Engineer: The target is an Ig-like domain-containing protein from Bdelloidea: MFWTFFISFLLIITTSSSHIDINDENKPIIEALNTNVTVTSGHKAILICTFDSTNNDLSLSSSHQLIWIRQNYESNNADSLLAHNQDLLISDYRLIVQRTDTFYSLTITDVNIDDEGIYACEVNTQPPQKAFVHLYVQAQLESKALVHPEF

The starting design is a 70-residue minibinder: MKRKGGRPLTEAERKLLGVLAKYAEKAIEAGDEEAARTLLELYRELYENPTEESKKKARRYLIKYFRKPQ

The predicted pose of the binder on its target:
Amino acid sequence: MFWTFFISFLLIITTSSSHIDINDENKPIIEALNTNVTVTSGHKAILICTFDSTNNDLSLSSSHQLIWIRQNYESNNADSLLAHNQDLLISDYRLIVQRTDTFYSLTITDVNIDDEGIYACEVNTQPPQKAFVHLYVQAQLESKALVHPEF
Amino acid sequence: MKRKGGRPLTEAERKLLGVLAKYAEKAIEAGDEEAARTLLELYRELYENPTEESKKKARRYLIKYFRKPQ
């Protein structure tokens, strides 16, 4: 009698946590892998969004479209469309966009301070969903100002 | 890709035109005449005169259309 209650309790915990969370919540289809990305100037920044694959109908199929944008919080018309699916829509050779079945990424090589800001990946679900990635850029340490001038 | 009297389009410009055409076709299929007309006008403007203004205008409308509830 004691053992049957213990076994039943363990089975309920393991089975219910997986199904209840999926069925009872509005889980986002798309999430940022890291909501904050910090990179040193001149290096590579990789902004990554991942998909919740708990529903196969919501996978990265051709029926779902994805965009990368750069936002400006202070202006309604300041958002910049960077990419649609695997296609880069701006002329910037440093940017690489990749779409797979499991992730959607924007890589910025040779990052500079002007790249700092808020980026979003968006999916055209109904309603549309998005995730945010904050890119922070640190200056490289410069030792040239420590070189002594002669006299 | 070549155009009459203009420089070849860049890869980004060709891709942007492709996206405009894709969503124009989707808007036509959905019976959204206003969106279809706007998308086709943006396509023609960009194709004939690929300036920073025409590209920015197209990209801005595509964000708006992408976010539109259905």
């Amino acid at each position: 009698m004691f053992w049957t209650f213990f076994i039943s309790f363990l089975l309920i915990i393991t089975t219910s946590s997986s199904h209840i969370d999926i069925n009872d919540e509005n889980k986002p289809i798309i999430e940022a892998l890291n909501t904050n990305v910090t990179v040193t100037s001149g290096h590579k920044a990789i902004l990554i969004c991942t998909f919740d694959s708990t529903n196969n109908d919501l996978s990265l199929s051709s029926s779902h479209q994805l965009i990368w944008i750069r936002q400006n919080y202070e202006s309604n018309n300041a958002d910049s469309l960077l990419a649609h699916n695997q296609d880069l829509l701006i002329s910037d050779y440093r940017l690489i966009v990749q779409r797979t079945d499991t992730f959607y990424s924007l890589t910025i090589t040779d990052v500079n301070i002007d790249d700092e800001g808020i980026y979003a990946c968006e999916v055209n679900t109904q309603p549309p969903q998005k995730a945010f990635v904050h890119l922070y850029v640190q200056a490289q340490l410069e030792s040239k100002a420590l070189v002594h001038p002669e006299f | 890709m070549k155009r009459k009297g203009g420089r070849p389009l860049t890869e980004a410009e060709r891709k942007l035109l492709g996206v405009l055409a894709k969503y124009a076709e989707k808007a036509i299929e959905a019976g959204d005449e206003e969106a279809a007309r706007t998308l086709l006008e943006l396509y023609r403007e960009l194709y004939e005169n690929p300036t920073e203004e025409s590209k920015k205008k197209a990209r801005r409308y595509l964000i708006k259309y992408f976010r539109k509830p259905q």

How does it sit?

Analyst: All structures and binding effects here are computed, not measured. Binder helix 1 lies against target H84, D87, L89 and I90. On helix 3, binder R59, L62 and I63 gather around target L81, while binder F66 and R67 meet neighbouring strands. This is our first template, meaning the best design so far, on which each variant is built.

Engineer: Consider S54N, at a binder helix 3 serine with no stable target contact. Does it raise, lower, or preserve binding?

Analyst: It is predicted to preserve it. Asparagine finds no partner either, which probably explains why. The template stays.

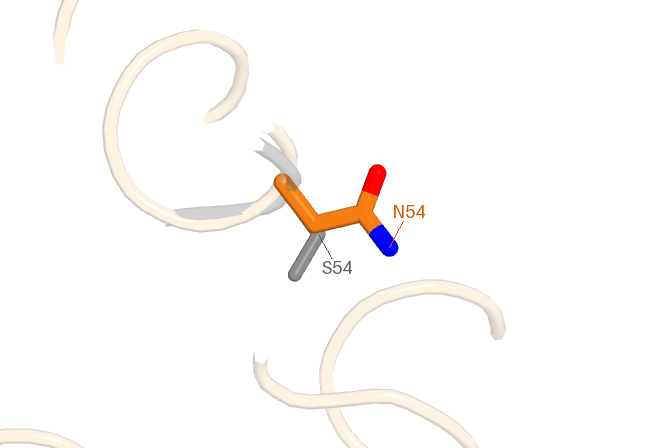
S54N, with the old side chain gray and the new one orange; target residues, blue in close-ups, are too distant to appear. Throughout, dashed lines are the polar contacts of just the one model drawn; some don't hold up in repeat predictions, and the text doesn't count them.

Engineer: Binder A30, in helix 1, is also off the interface. Does A30R reduce affinity?

Analyst: No, predicted affinity seems steady. The arginine does not engage the target. Binder R59 gains a hydrogen bond to the backbone of target L89, without evident benefit, and A30 stays.

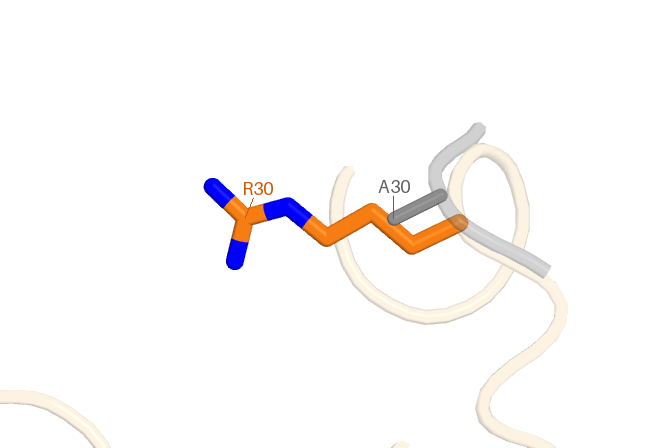
A30R, with no target residue near enough to draw.

Engineer: Binder F66 nestles against target Q65, L66, I67, E122, V123 and N124. Binder R67 forms salt bridges with target D79 and E122, near the like-charged K130. Is F66Y+R67H favourable?

Analyst: No, it is predicted to be strongly unfavourable, and is dropped. The variant cannot be placed reliably, so its contacts are unknown. Shorter, mostly neutral histidine probably cannot sustain the salt bridges, and tyrosine's hydroxyl may crowd the site, but the two effects cannot be separated.

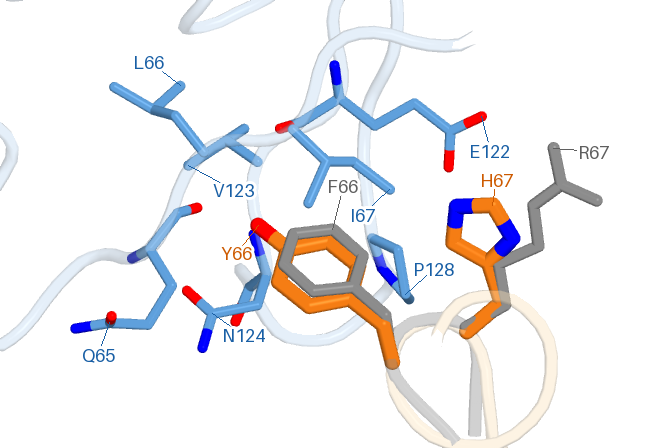
F66Y+R67H laid onto the template's pose, with target Q65, L66, I67, E122, V123, N124 and P128.

Engineer: Binder K22, in helix 1, rests against target H84. Indicate whether K22F raises, lowers, or preserves binding.

Analyst: It raises predicted binding greatly. The phenylalanine lies against target Q65 instead. A rigid, flat ring plausibly covers that glutamine better than a flexible, charged lysine can. K22F enters the template.

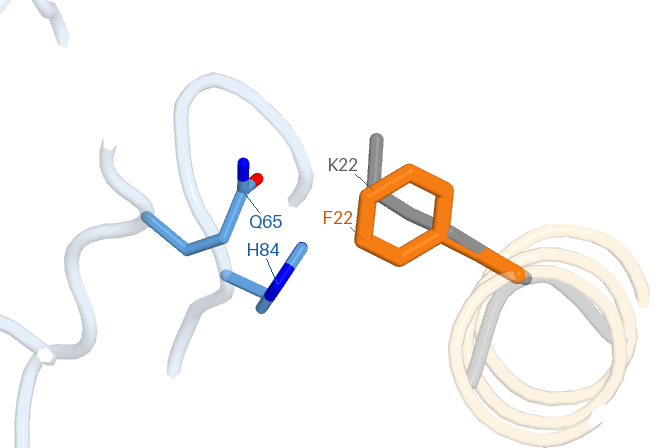
K22F beside target Q65 and H84.

Engineer: F66R+Q70Y replaces the binder ring spanning target Q65 to I67 and E122 to N124, plus the terminal glutamine, which touches target Q126 and hydrogen-bonds to it through its own backbone. Does this bind better or worse than the template?

Analyst: Worse; predicted binding drops sharply. Binder R66 hydrogen-bonds to the backbones of target Q65 and E122 but packs only against I67 and N124, while binder Y70 just grazes target Q126. The new bonds apparently cannot repay the lost contacts, though either edit could be responsible. Neither is kept.

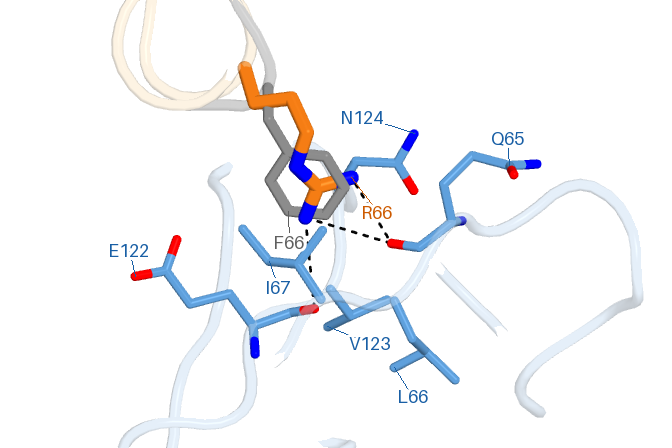
F66R among target Q65, L66, I67, E122, V123 and N124.

Engineer: In the binder's loops, T10 brushes target S91 and K68 brushes target Q126. How does T10Y+K68Q change affinity?

Analyst: It probably leaves it unchanged, by the predictions. Both replacements keep the same faint contacts, seemingly too peripheral to matter. The template stands.

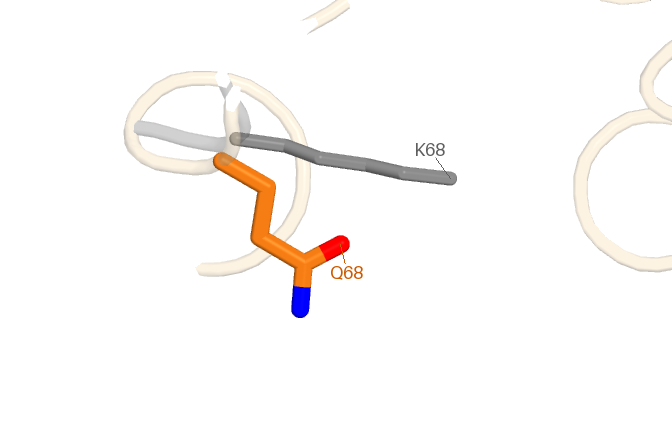
K68Q, with no target residue close enough to show.

Engineer: Consider Y23Q+R67P. Binder Y23, in helix 1, touches target Q65 and H84 and hydrogen-bonds to the latter; binder R67 pairs with target D79 and E122. Is binding raised, lowered, or preserved?

Analyst: Predicted binding is lowered greatly, and no trustworthy pose emerges. Proline cannot form salt bridges and may distort the end of helix 3, while glutamine gives up an aromatic face. Either could account for the loss, and both are discarded.

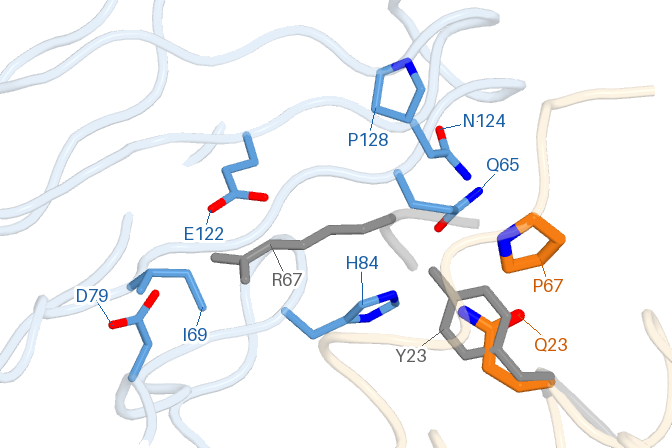
Y23Q+R67P laid onto the template's pose, with target residues including Q65, D79, H84 and E122.

Engineer: Binder F22 lies on target Q65, and binder K68 skims target Q126. Does F22M+K68R reduce affinity?

Analyst: Yes, computed affinity seems to decrease. Methionine settles against target H84, as the original lysine does, and the arginine holds no lasting contact. Losing the ring on Q65 is the likelier cause, though this pair does not isolate it. The template is unchanged.

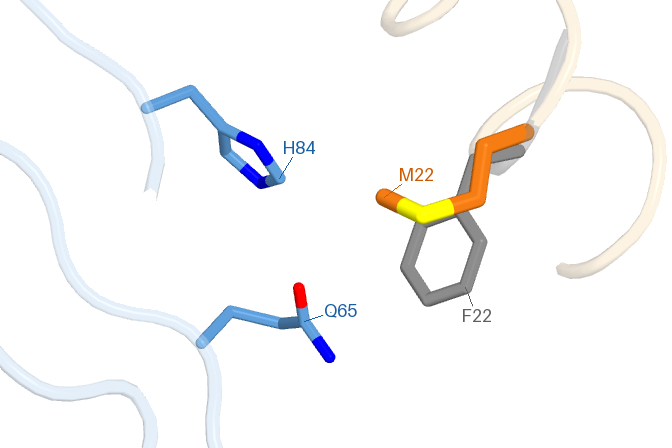
F22M beside target Q65 and H84.

Engineer: Binder R60, in helix 3, now leans on target A78. Is R60E a favourable change?

Analyst: It is predicted to be neutral, neither favourable nor harmful. Glutamate leans on the same alanine, suggesting that this contact is indifferent to charge. R60 stays.

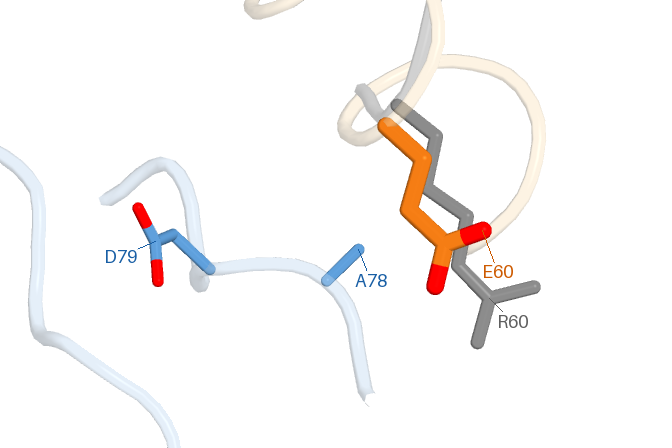
R60E near target A78 and D79.

Engineer: Binder Y65, in helix 3, has no persistent target contact. Indicate whether Y65F raises, lowers, or preserves binding.

Analyst: It preserves modelled binding. Phenylalanine also stays clear of the target, so the hydroxyl appears dispensable, even directly beside binder F66. The edit is not adopted.

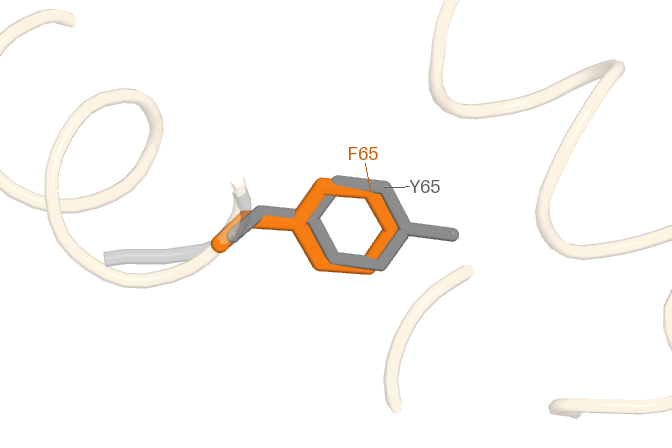
Y65F, with no target residue within drawing range.

Engineer: Binder L16, in helix 1, only grazes target L89 in the template. Does L16W bind better or worse?

Analyst: Worse; predicted binding drops. Yet tryptophan presses against target L81 and L89 and hydrogen-bonds to the L89 backbone. Meanwhile, binder R59 leaves target I90 for S80 and the D79 backbone. The bulky ring may displace that arginine from a better position, so added contacts need not mean a better fit. L16 stays.

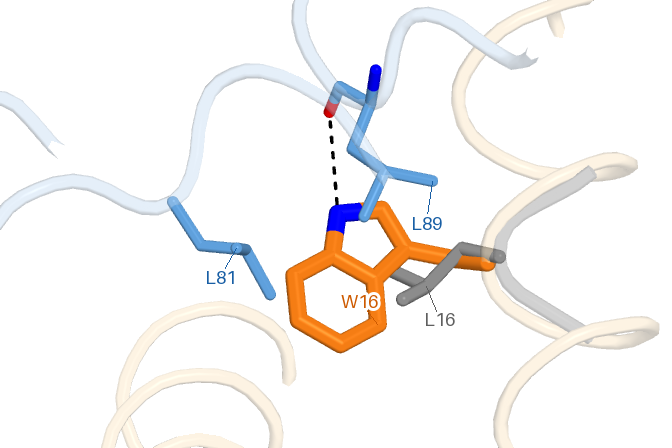
L16W beside target L81 and L89.

Engineer: Binder A12, in helix 1, touches target L89 and I90, and binder R59 touches target L81 and I90. How does A12I+R59L change affinity?

Analyst: It probably lowers it, according to the predictions. Isoleucine keeps alanine's partners and adds target S91; leucine keeps target L81 but trades I90 for L89. As with L16W, binder position 59 loses target I90, which may matter, although crowding by the isoleucine is also possible. Neither edit is kept.

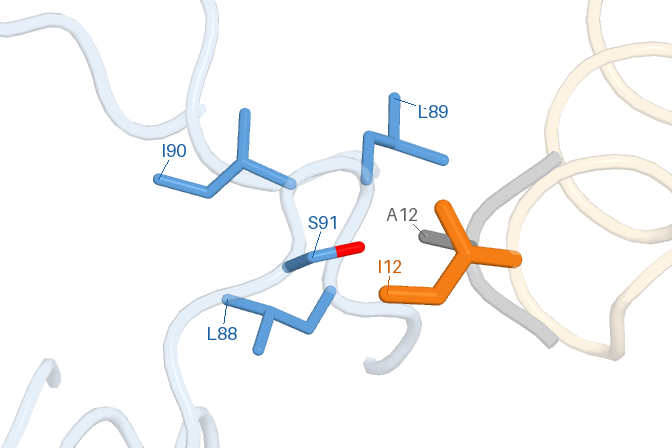
A12I beside target L88, L89, I90 and S91.

Engineer: Consider L16I+F22V, where the binder's leucine skims target L89 and its phenylalanine covers target Q65. Does it raise, lower, or preserve binding?

Analyst: It lowers predicted binding. Isoleucine sits more fully on L89, but valine has no stable partner. It is probably too short to reach Q65, though both β-branched residues could also weaken helix 1. The template holds.

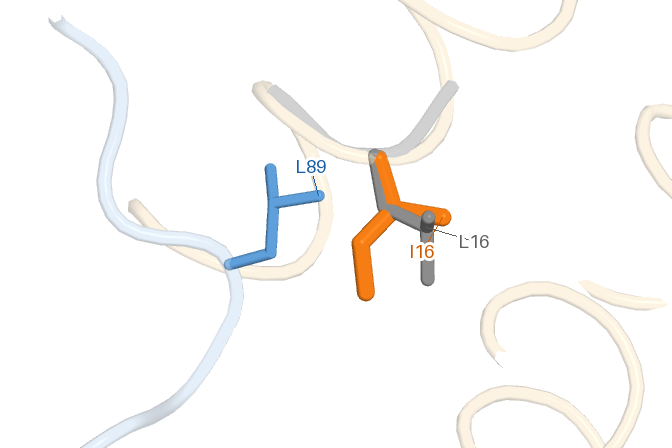
L16I next to target L89.

Engineer: Binder R44, in helix 2, and N49, in a loop, both lack steady contact with the target. Does R44E+N49D reduce affinity?

Analyst: No, predicted affinity seems to increase greatly. Neither new residue engages the target, so contacts do not explain it. Added negative charge might improve long-range electrostatics or stabilise this lysine- and arginine-rich binder, but that is conjecture, and neither edit can be credited alone. Both join K22F in the template.

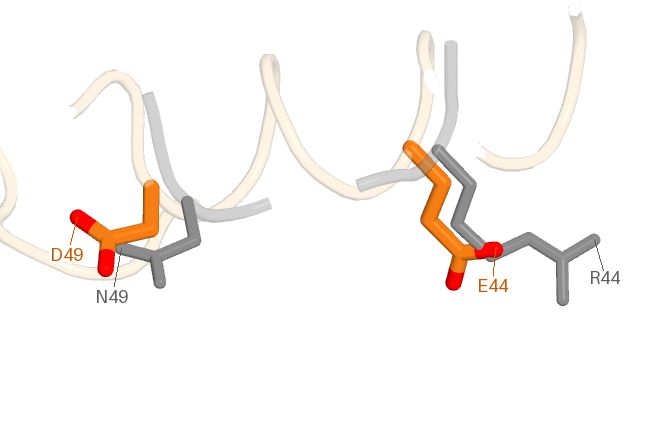
R44E+N49D, with no target residue near enough to appear.

Engineer: On this template, binder S54 remains off the interface and binder R60 rests on target A78. Is S54N+R60E favourable?

Analyst: It is predicted to be neutral, like each edit separately. Asparagine stays unengaged and glutamate keeps the A78 contact, so the interface seems little disturbed. Neither is carried forward.

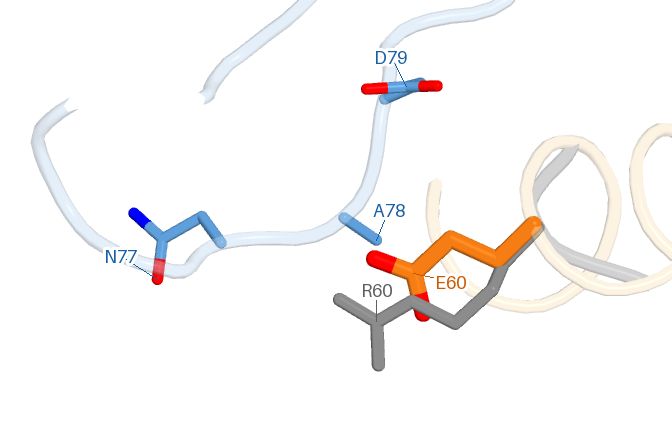
R60E near target N77, A78 and D79.

Engineer: R14E+R60E changes that same arginine on target A78, plus a binder helix 1 arginine with no regular partner. Indicate whether it raises, lowers, or preserves binding.

Analyst: It preserves computed binding. Binder E14 makes no lasting contact, and E60 just brushes target A78. Extra negative charge evidently does not help everywhere. The template stays.

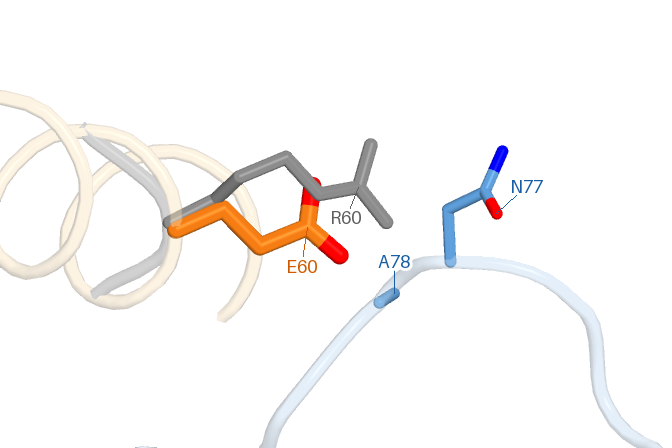
R60E near target N77 and A78.

Engineer: F22I+R67K replaces the binder's ring on target Q65 and its arginine bridging target D79 and E122. Does it bind better or worse than the template?

Analyst: Much worse; predicted binding falls steeply. Isoleucine loses Q65, and lysine loses the salt bridges while remaining near positively charged target K130. Binder F66 also slips off target L66. Arginine's reach and forked tip may be needed to span the acids, although the missing ring may share the blame. Both edits are rejected.

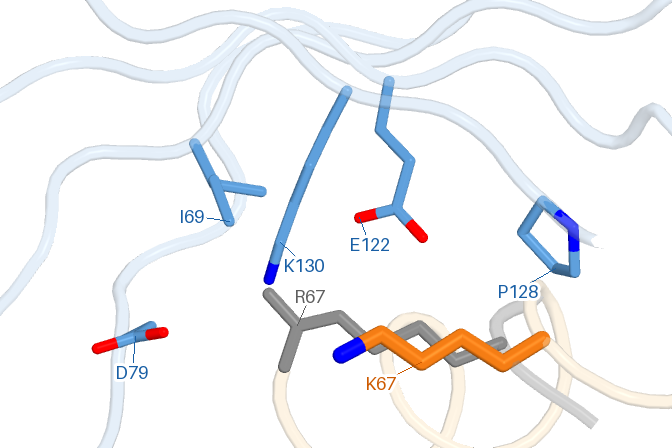
R67K among target I69, D79, E122, P128 and K130.

Engineer: Binder Y23 lies against target H84 and hydrogen-bonds to it. How does Y23S change affinity?

Analyst: It probably lowers it, and the predicted loss is large. Serine holds no contact with the target. It retains a hydroxyl, but apparently the ring is needed both to pack and to carry that group out to the histidine. Y23 stays.

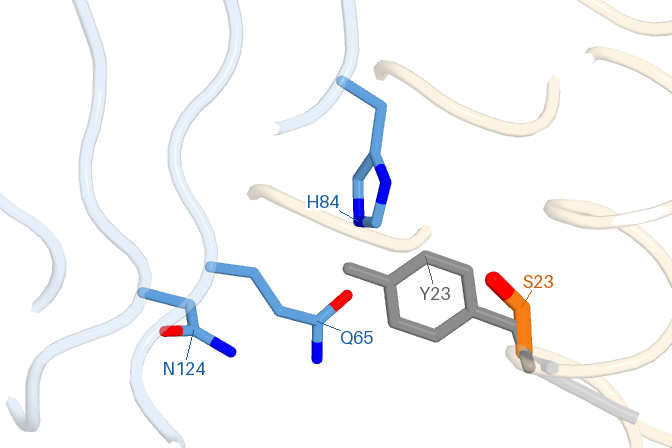
Y23S with target Q65, H84 and N124.

Engineer: Which design is best overall?

Analyst: The one carrying K22F+R44E+N49D, which has a confidently modelled interface and is predicted to bind far better than the start: MKRKGGRPLTEAERKLLGVLAFYAEKAIEAGDEEAARTLLELYEELYEDPTEESKKKARRYLIKYFRKPQ

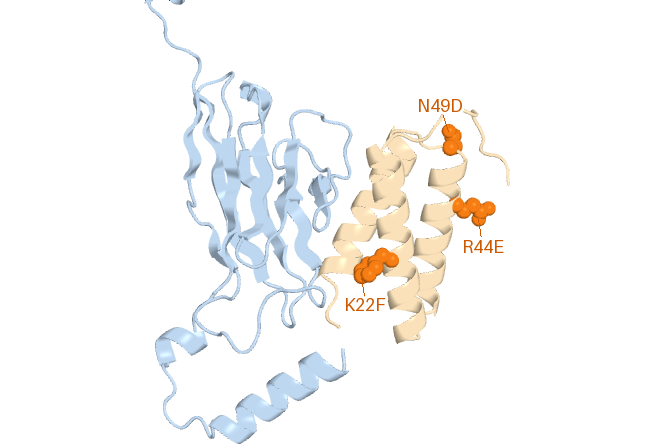
The final complex, with the target pale blue, the binder pale orange and the side chains changed by K22F+R44E+N49D as orange spheres.

Engineer: What does this target want from a binder?

Analyst: The predictions favour aromatic residues on helix 1: binder F22 against target Q65, and binder Y23 hydrogen-bonded to target H84. Single edits support both. On helix 3, they favour binder F66 across the target strands around I67 and V123, and binder R67 bridging target D79 and E122, though that evidence comes from paired edits.

The target's hydrophobic L81, L89 and I90 are covered by binder A12, V19, R59, L62 and I63, and binder K15 pairs with target D87; of these, K15, V19, L62 and I63 are untested. Away from the interface, the predictions favour binder E44 and D49 together, while positions 10, 14, 30, 54, 60 and 65 tolerate the changes tried.

They argue against losing the rings at binder positions 22, 23 or 66, putting tryptophan at 16, combining a larger residue at 12 with leucine at 59, or assuming that lysine can stand in for arginine at 67.